The surface this antibody Fv covers on TabA, a toxin-antitoxin biofilm protein from Lentisphaerota, is mostly helical. It lies near the N-terminus, takes in neighbouring loops and strands, and mixes charged side chains with prolines and leucines.

Target sequence: MILDSLKNWRLYAEAHPLFQPAFDFLLTQPLATLELGRIDLRGDDLYALVQEPVGRPPASAKLEVHRRYIDLQMVVSGDEQMGWSPLSGLGHDLGFDEAKDCGFYSDAPLAWFPVRPGCFAIFYPEDAHAPCCGQGVCRKIVLKIKA

Starting Fv: VH: EVQLVESGGGLVQPGGSLRLSCAASGFDFRRSIMNWVRQAPGKGLEWVGEINNVNGEITTHYAESVKGRFTISRDDSKNSLYLQMNSLKTEDTAVYYCARQPFYSFTPSGFTLQENPWGQGTTVTVSS VL: DIVMTQTPLSLSVTPGQPASISCKSSQSFSPFSPKTLANWVLQKPGQSPQRLIYEASKRDSGVPDRFSGSGSGTDFTLKISRVEAEDVGVYYCMQYRQLPTFGQGTKLEIK

A model of the two together, with the target as the first chain:
Amino acid sequence: MILDSLKNWRLYAEAHPLFQPAFDFLLTQPLATLELGRIDLRGDDLYALVQEPVGRPPASAKLEVHRRYIDLQMVVSGDEQMGWSPLSGLGHDLGFDEAKDCGFYSDAPLAWFPVRPGCFAIFYPEDAHAPCCGQGVCRKIVLKIKA
Amino acid sequence: EVQLVESGGGLVQPGGSLRLSCAASGFDFRRSIMNWVRQAPGKGLEWVGEINNVNGEITTHYAESVKGRFTISRDDSKNSLYLQMNSLKTEDTAVYYCARQPFYSFTPSGFTLQENPWGQGTTVTVSS
Amino acid sequence: DIVMTQTPLSLSVTPGQPASISCKSSQSFSPFSPKTLANWVLQKPGQSPQRLIYEASKRDSGVPDRFSGSGSGTDFTLKISRVEAEDVGVYYCMQYRQLPTFGQGTKLEIK
């Protein structure tokens, strides 16, 4: 997993063919005023989800995993805490939904970290994550990047 | 129509200072990475530095040859890019260009790489 | 920093004949993006630079089809199928995936 400020984007842009377009979207779009919902950047290979979730307690969040997508999650406003564990260390599998590309684990996250406005996290298929934790409304962009 | 026009070049003595300007039009300047590139007489192109506005935070990067002496700034309300050059050396003698770094632009059908416009350049001569 | 190395540095070509310029980068960013490294820029005499080729092989708008780019990884080539008098200038390969760097340039002249 990666956690950094968007200003350091160049350190990561070469790690995947779609990371440059993904960072260009974050750098060039009016993120604070984008309409909520899905924006297709390259069909199912690269799309953005503009979201304003209400934060949840960490105790109520389950670790989730994806097999077909890398998540780049950027906080635009508000504060969010995210949980993380390496997938290989998890033991309490709650099942995987192939149609939604999403599975869950009830294990406690190994680590928790704040993601401040202007910062992002990248979660690979090997990264189990519990997003949207905290209080109040958080505006965020989730880029789904075909693995 | 995309345009970049540099100005402010001239003759200056070693150790002196000079400020270059670049007037931009025809594109979304505030959401663009802007570069200064120079070309010494009879030499190739050399990147000088970049400036970006990242989610409201200005970031800059500089070539090692100018770091600590040159400062890039921008005024997004005026679509203007600036290069403040201090402690000038004879090696800084060059034509200075401003250029917009290309980036992917998005449409419902996908994305395309944006144009890479350059200005006409302004000449700086550092000589005693 | 990524070093871009061009060969040859000077090229003299009879009009109508082909020309070829090579560029080698000191590193490849990723096996997934081997083509996005290379761009080709032309500076005609007395003019500012203009981009010809991006993503190793894609021509910019208005660039004649006699210009073609190829290559991936660390090795890239610009070819001109039939050199014309207006093609005179200095050709640079360059990258901007990290902080921008330019090759040394290849001066193309007409015999």

Nothing here is measured: the structures are computed, and every judgement about binding is drawn from them. Binder residues carry H: for the heavy chain or L: for the light, numbered sequentially along each, and target residues have no prefix. The parent is the best design so far.

At the start, CDR-H3 lies across the stretch from Q20 to T28 and reaches L41 and R42. In CDR-H2, H:E50 and H:E57 form salt bridges with R10 and K7 respectively, while the light chain meets the region around E14 and P17.

What happens when H:Y104->F takes a hydroxyl out of CDR-H3? Predicted affinity is about the same, and the parent stays. Either ring rests on Q20, P21 and D24, and the hydrogen bond to D24 survives because it comes from the binder's backbone. Elsewhere, H:F111 gains L41, while the light chain gives up contacts with E14 and R10.

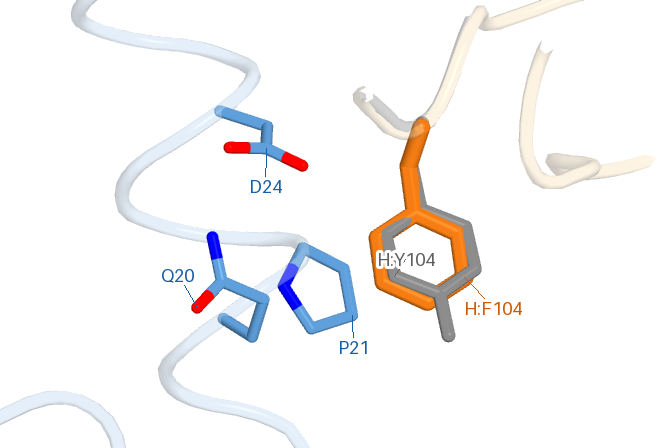
H:Y104->F beside Q20, P21 and D24, with the old side chain gray, the new one orange and target residues blue. Only one of the repeated predictions is pictured each time, with dashes for its possible hydrogen bonds; a bond that most other predictions lack is treated as absent in the text.

How about a larger, aromatic side chain in CDR-L3, with L:Q98->Y? The modelled interface holds level, and the substitution is not kept. The glutamine hydrogen-bonds to E14 and, through its backbone, to R10, whereas tyrosine simply leans on R10. A new salt bridge between L:K35 and D24 may help offset the lost bonds.

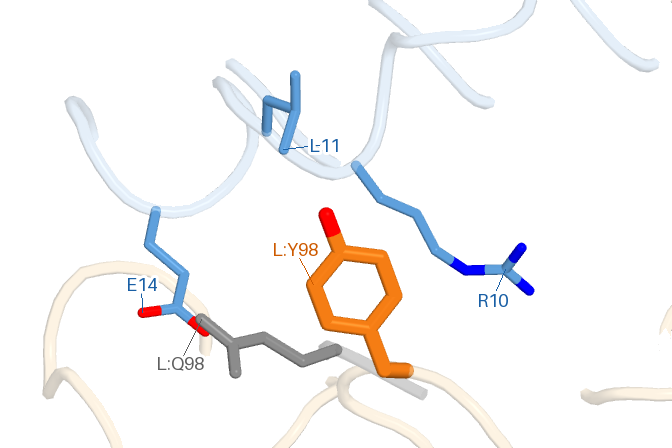
L:Q98->Y with R10, L11 and E14.

Suppose L:F32->R trades a ring in CDR-L1 for a flexible, charged chain: what follows? This is predicted to improve binding, and the mutant becomes the parent. Both residues sit against P17, and the hydrogen bond from L:Q98 to E14 disappears, so the contacts do not explain the gain. Notice that the arginine forms no salt bridge.

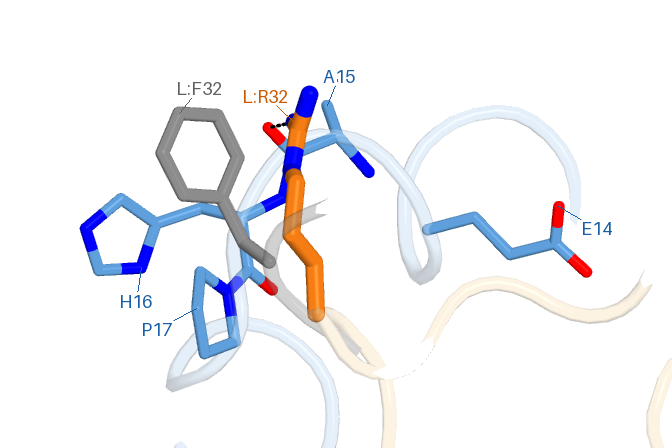
L:F32->R near E14, A15, H16 and P17.

What does H:R31->M do, keeping a long side chain in CDR-H1 but removing its charge? Predicted affinity is far lower. The arginine lies along T28, Q29 and P30, where a helix gives way to a loop, and the mutant cannot be placed reliably on the target. Perhaps this partly polar edge prefers a polar partner.

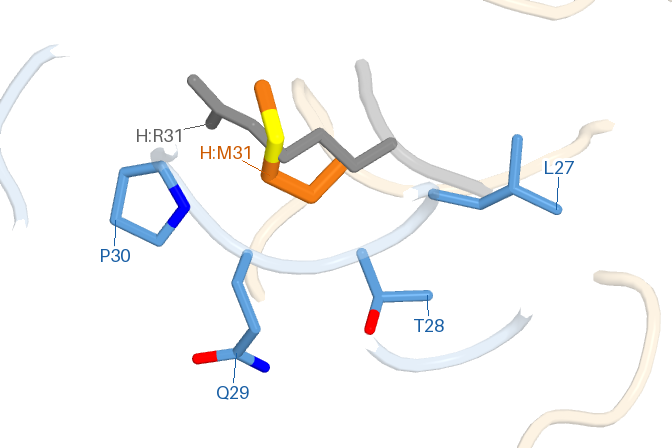
H:R31->M alongside L27, T28, Q29 and P30.

How does H:Y104->F fare in a parent that carries L:R32? This time it is predicted to impair binding. Phenylalanine again keeps the contacts with Q20, P21 and D24, including the backbone hydrogen bond, so they offer no explanation. A substitution's effect in one background need not carry over to another.

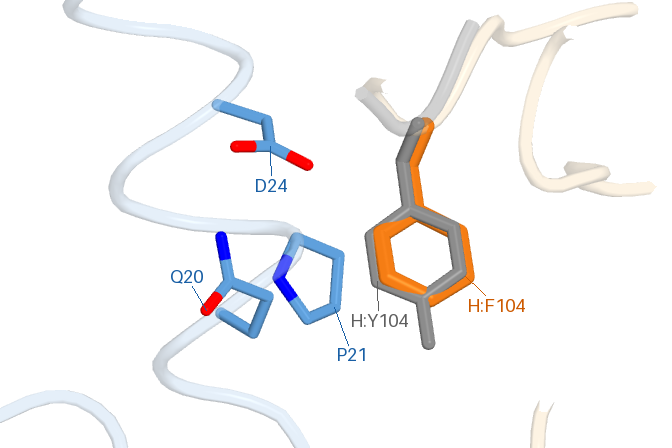
H:Y104->F against Q20, P21 and D24.

What if H:F111->R brings a positive charge into CDR-H3? The modelled interface deteriorates sharply, leaving no dependable binding arrangement. In the parent, the ring nestles against L18, P21 and R42. Arginine probably fits the leucine and proline poorly, and it would put its charge beside the like charge of R42.

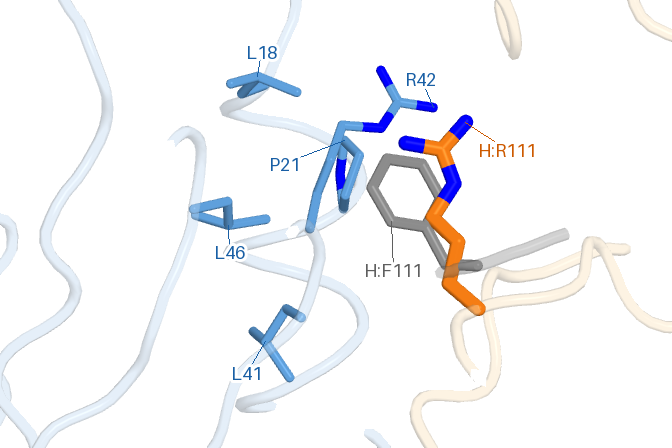
H:F111->R laid onto the parent's pose, near L18, P21, L41 and R42.

Where does the pair H:R31->L and H:F111->Y lead? Predicted affinity is much lower, and the mutant's position on the target is uncertain. Leucine removes the polar group beside T28, Q29 and P30, while tyrosine adds a hydroxyl to the ring that meets L18, P21 and R42. The methionine result casts suspicion on the leucine, but either substitution could be responsible.

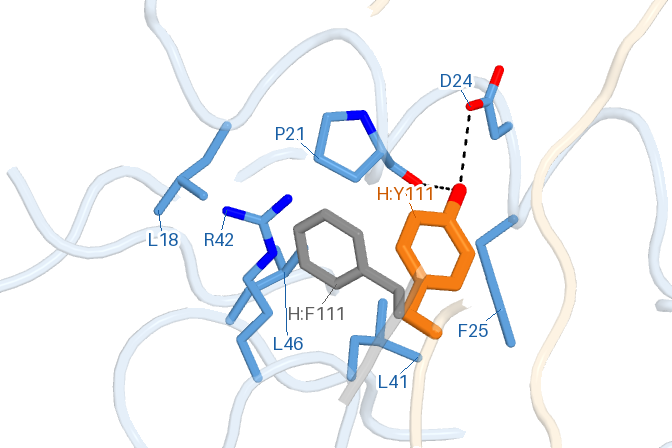
H:F111->Y, one of the pair, among L18, P21, F25, L41 and R42.

What comes of rearranging light-chain charges with L:T36->K and L:R97->E? Together they are predicted to impair binding severely, and no trustworthy complex emerges. Both parent residues touch E14, with L:R97 in CDR-L3 forming a salt bridge to it. Glutamate would turn that attraction into repulsion, a likely cause, although the longer lysine in CDR-L1 may also crowd the site.

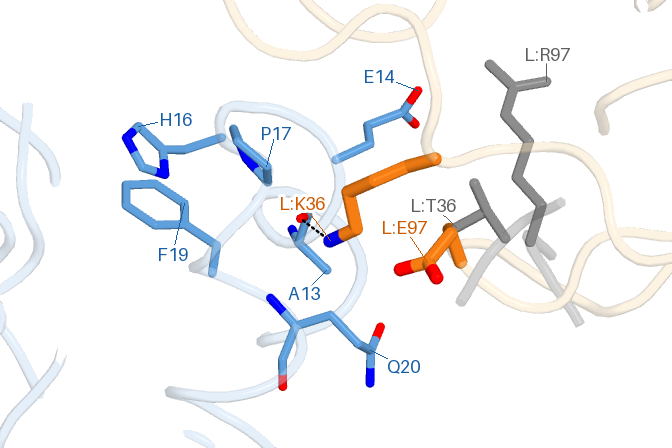
L:T36->K and L:R97->E around A13, E14, P17 and Q20.

And two lysines in the heavy chain, H:V54->K and H:Y104->K? The modelled interface deteriorates greatly, with no clear docking position. The valine in CDR-H2 touches L6, K7 and L27, and the tyrosine covers Q20, P21 and D24. One lysine would face leucines and another positive charge, and the other would lack the ring's broad face. Either mismatch might be enough.

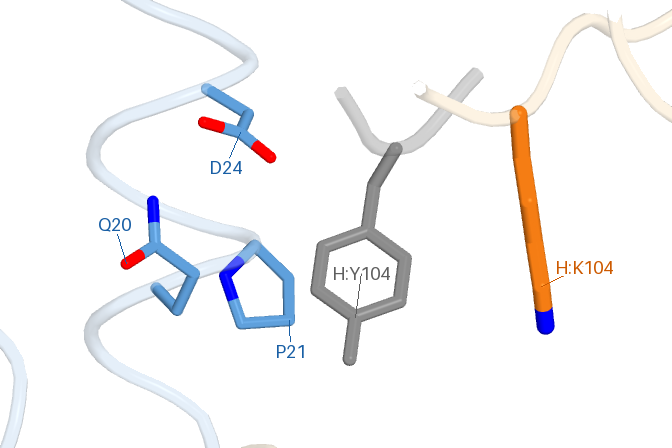
H:Y104->K from the double mutant, superposed on the parent's pose by Q20, P21 and D24.

With acidic D24 close by, what should we expect from H:Y104->R alone? Predicted affinity is far lower, and the binding geometry becomes unreliable. Arginine could in principle pair with the aspartate, but the tyrosine also spreads over Q20 and P21. That aromatic packing seems to matter more than an opposite charge.

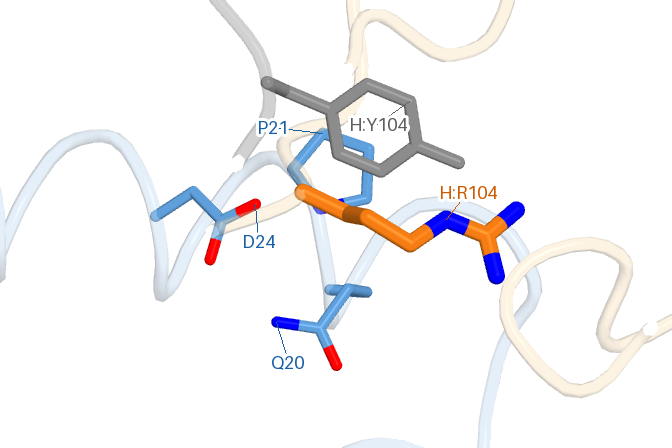
H:Y104->R overlaid on the parent's pose, with Q20, P21 and D24.

What results when H:V54->I accompanies H:F111->E? The pair is predicted to impair binding heavily, and the Fv finds no convincing placement. Isoleucine adds only one carbon beside L6, K7 and L27, whereas glutamate strips the ring from L18, P21 and R42. The second change looks more disruptive, even with R42 as a possible partner, but neither is tested alone.

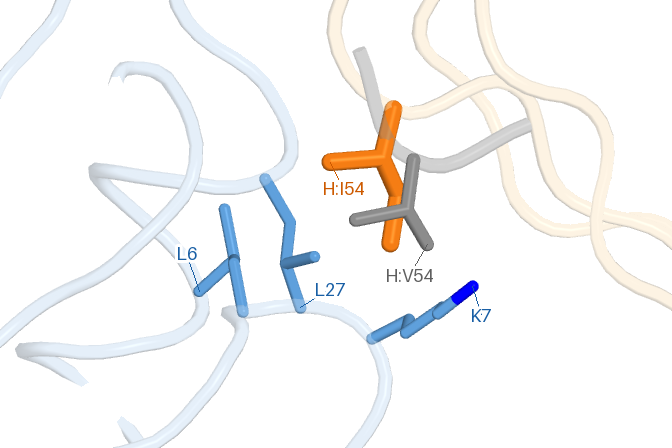
H:V54->I, one of the two substitutions, next to L6, K7 and L27.

How does the complex respond to H:R31->H and H:I33->L, both in CDR-H1? The modelled interface improves, and both are carried forward. Histidine touches T28, where arginine also reaches Q29 and P30. The leucine, like the isoleucine it replaces, only grazes W9 and R10. A full positive charge at H:31 thus appears unnecessary, but the contacts do not reveal which substitution helps or why.

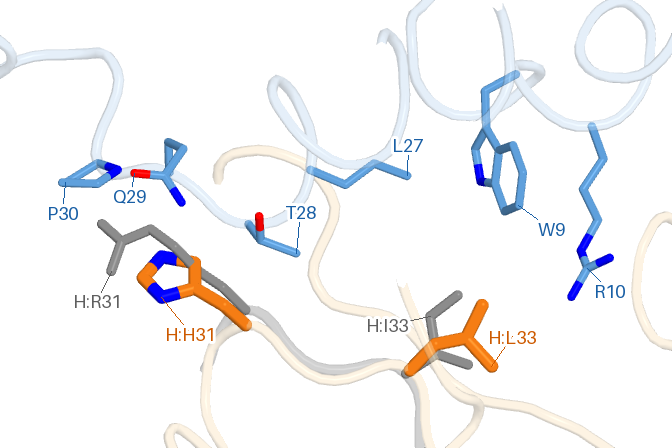
H:R31->H and H:I33->L with W9, R10, T28 and P30.

From this parent, what do H:H31->Q and H:F106->R produce? Predicted affinity is much lower, with no well-defined complex. The histidine rests on T28, and the phenylalanine in CDR-H3 on L41. Setting a charge against that leucine plausibly costs hydrophobic packing, though the glutamine's share cannot be separated out.

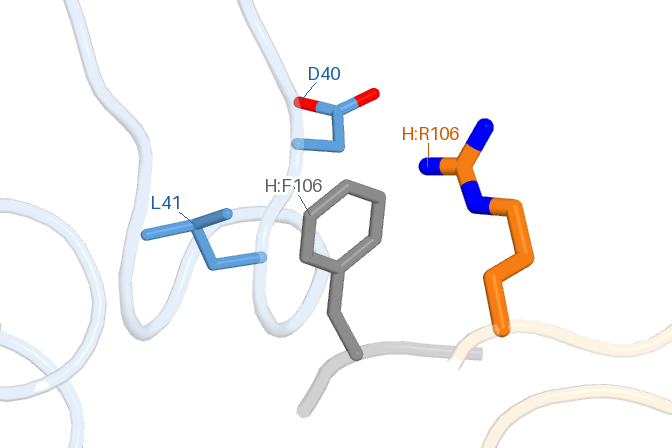
H:F106->R from the double mutant, placed on the parent's pose beside D40 and L41.

What about L:A38->P, which puts a proline at the end of CDR-L1? It is predicted to improve binding greatly, and this mutant is the new parent. Neither residue makes steady contact with the target. The differences appear in CDR-H3, where H:F103 gains W9 and L27, H:Q101 loses its hydrogen bond to R10, and H:F111 leaves L18. Proline restricts the backbone and may alter how the loops sit together, but that is an inference.

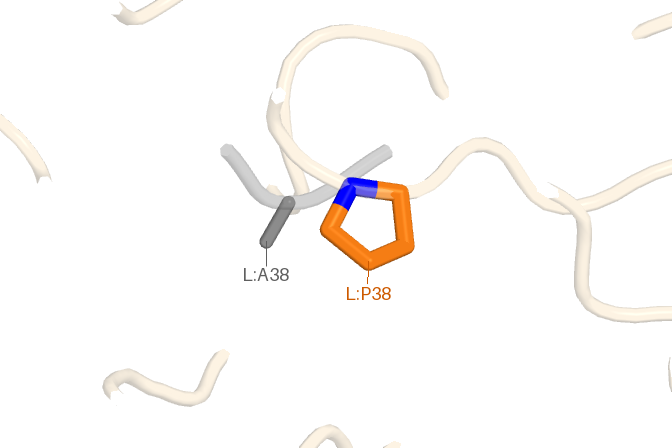
L:A38->P, with no target residue near enough to be drawn.

What happens if H:F103->L puts a smaller hydrophobic side chain in CDR-H3? Predicted affinity is higher, and the substitution is kept. Leucine gives up the ring's contact with W9 but holds D24, L27 and T28. Meanwhile H:Q101 regains its hydrogen bond to R10 and H:F111 reaches L41, which suggests that less bulk lets the loop settle more comfortably.

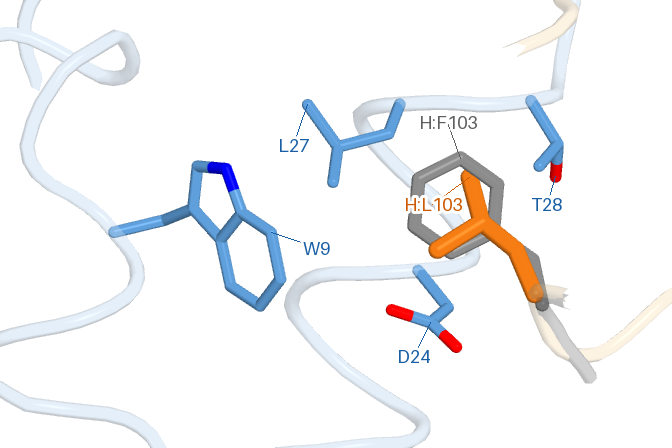
H:F103->L amid W9, D24, L27 and T28.

How does L:R32->L, removing a charge from CDR-L1, compare? Predicted affinity is essentially unchanged, so the parent keeps its arginine. Leucine lies against P17 just as arginine does. The earlier gain at this position may therefore owe more to losing the phenylalanine than to adding a charge.

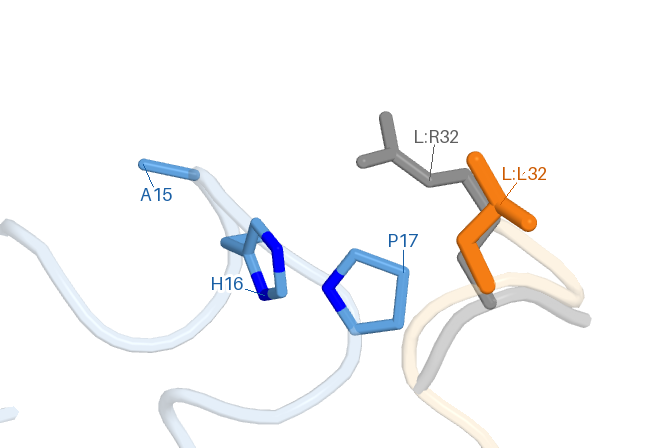
L:R32->L by A15, H16 and P17.

What is the effect of combining H:N55->V in CDR-H2 with L:R97->W in CDR-L3? The modelled interface deteriorates, and the parent stands. Valine keeps the asparagine's contact with M74. Tryptophan still touches E14 but replaces the salt bridge with a hydrogen bond, and L:R32 gains a hydrogen bond to the backbone of A15. Losing the charge pair is a reasonable explanation, although the valine may contribute.

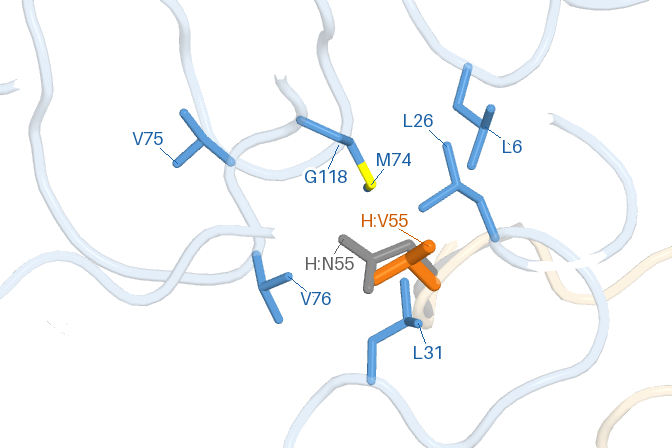
H:N55->V, one of the pair, near L6, L31, M74 and V76.

The best design of the series carries H:R31->H, H:I33->L, H:F103->L, L:F32->R and L:A38->P. Its predicted binding is far better than that of the start, and its interface is modelled with confidence.

Its sequence: VH: EVQLVESGGGLVQPGGSLRLSCAASGFDFRHSLMNWVRQAPGKGLEWVGEINNVNGEITTHYAESVKGRFTISRDDSKNSLYLQMNSLKTEDTAVYYCARQPLYSFTPSGFTLQENPWGQGTTVTVSS VL: DIVMTQTPLSLSVTPGQPASISCKSSQSFSPRSPKTLPNWVLQKPGQSPQRLIYEASKRDSGVPDRFSGSGSGTDFTLKISRVEAEDVGVYYCMQYRQLPTFGQGTKLEIK

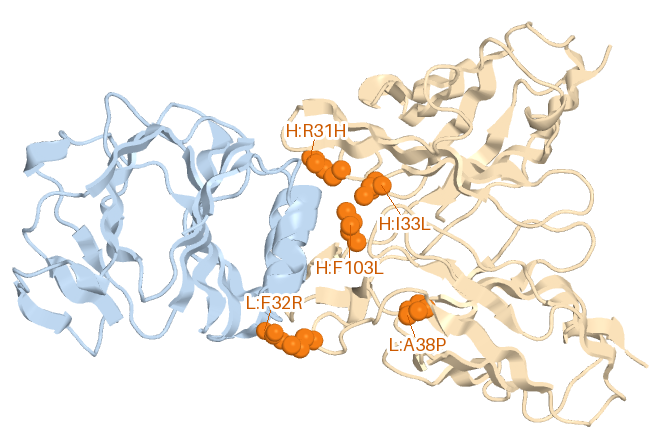
The whole complex, with the target pale blue, the binder pale orange and side chains that differ from the start as orange spheres.

What, then, does this target want from a binder? The predictions favor a hydrophobic CDR-H3, with tyrosine at H:104 over Q20, P21 and D24, phenylalanines at H:106 and H:111 around P21 and L41, and leucine in preference to phenylalanine at H:103 against L27 and T28. H:V54 adds nonpolar contact with L6 and L27.

Around that core, the favored design matches charges: H:E50 with R10, H:E57 with K7, L:K35 with D24, and L:R97 with E14. At the edges, the predictions favor histidine or arginine at H:31, the histidine together with leucine at H:33, and arginine or leucine at L:32. Away from direct contact, they strongly favor proline at L:38.

They argue against exchanging the rings at H:104 and H:111 for charged side chains, even with an opposite charge nearby, and against methionine at H:31. Charges at H:54 or H:106 and the loss of arginine at L:97 also look unfavorable, though that evidence comes only from paired substitutions.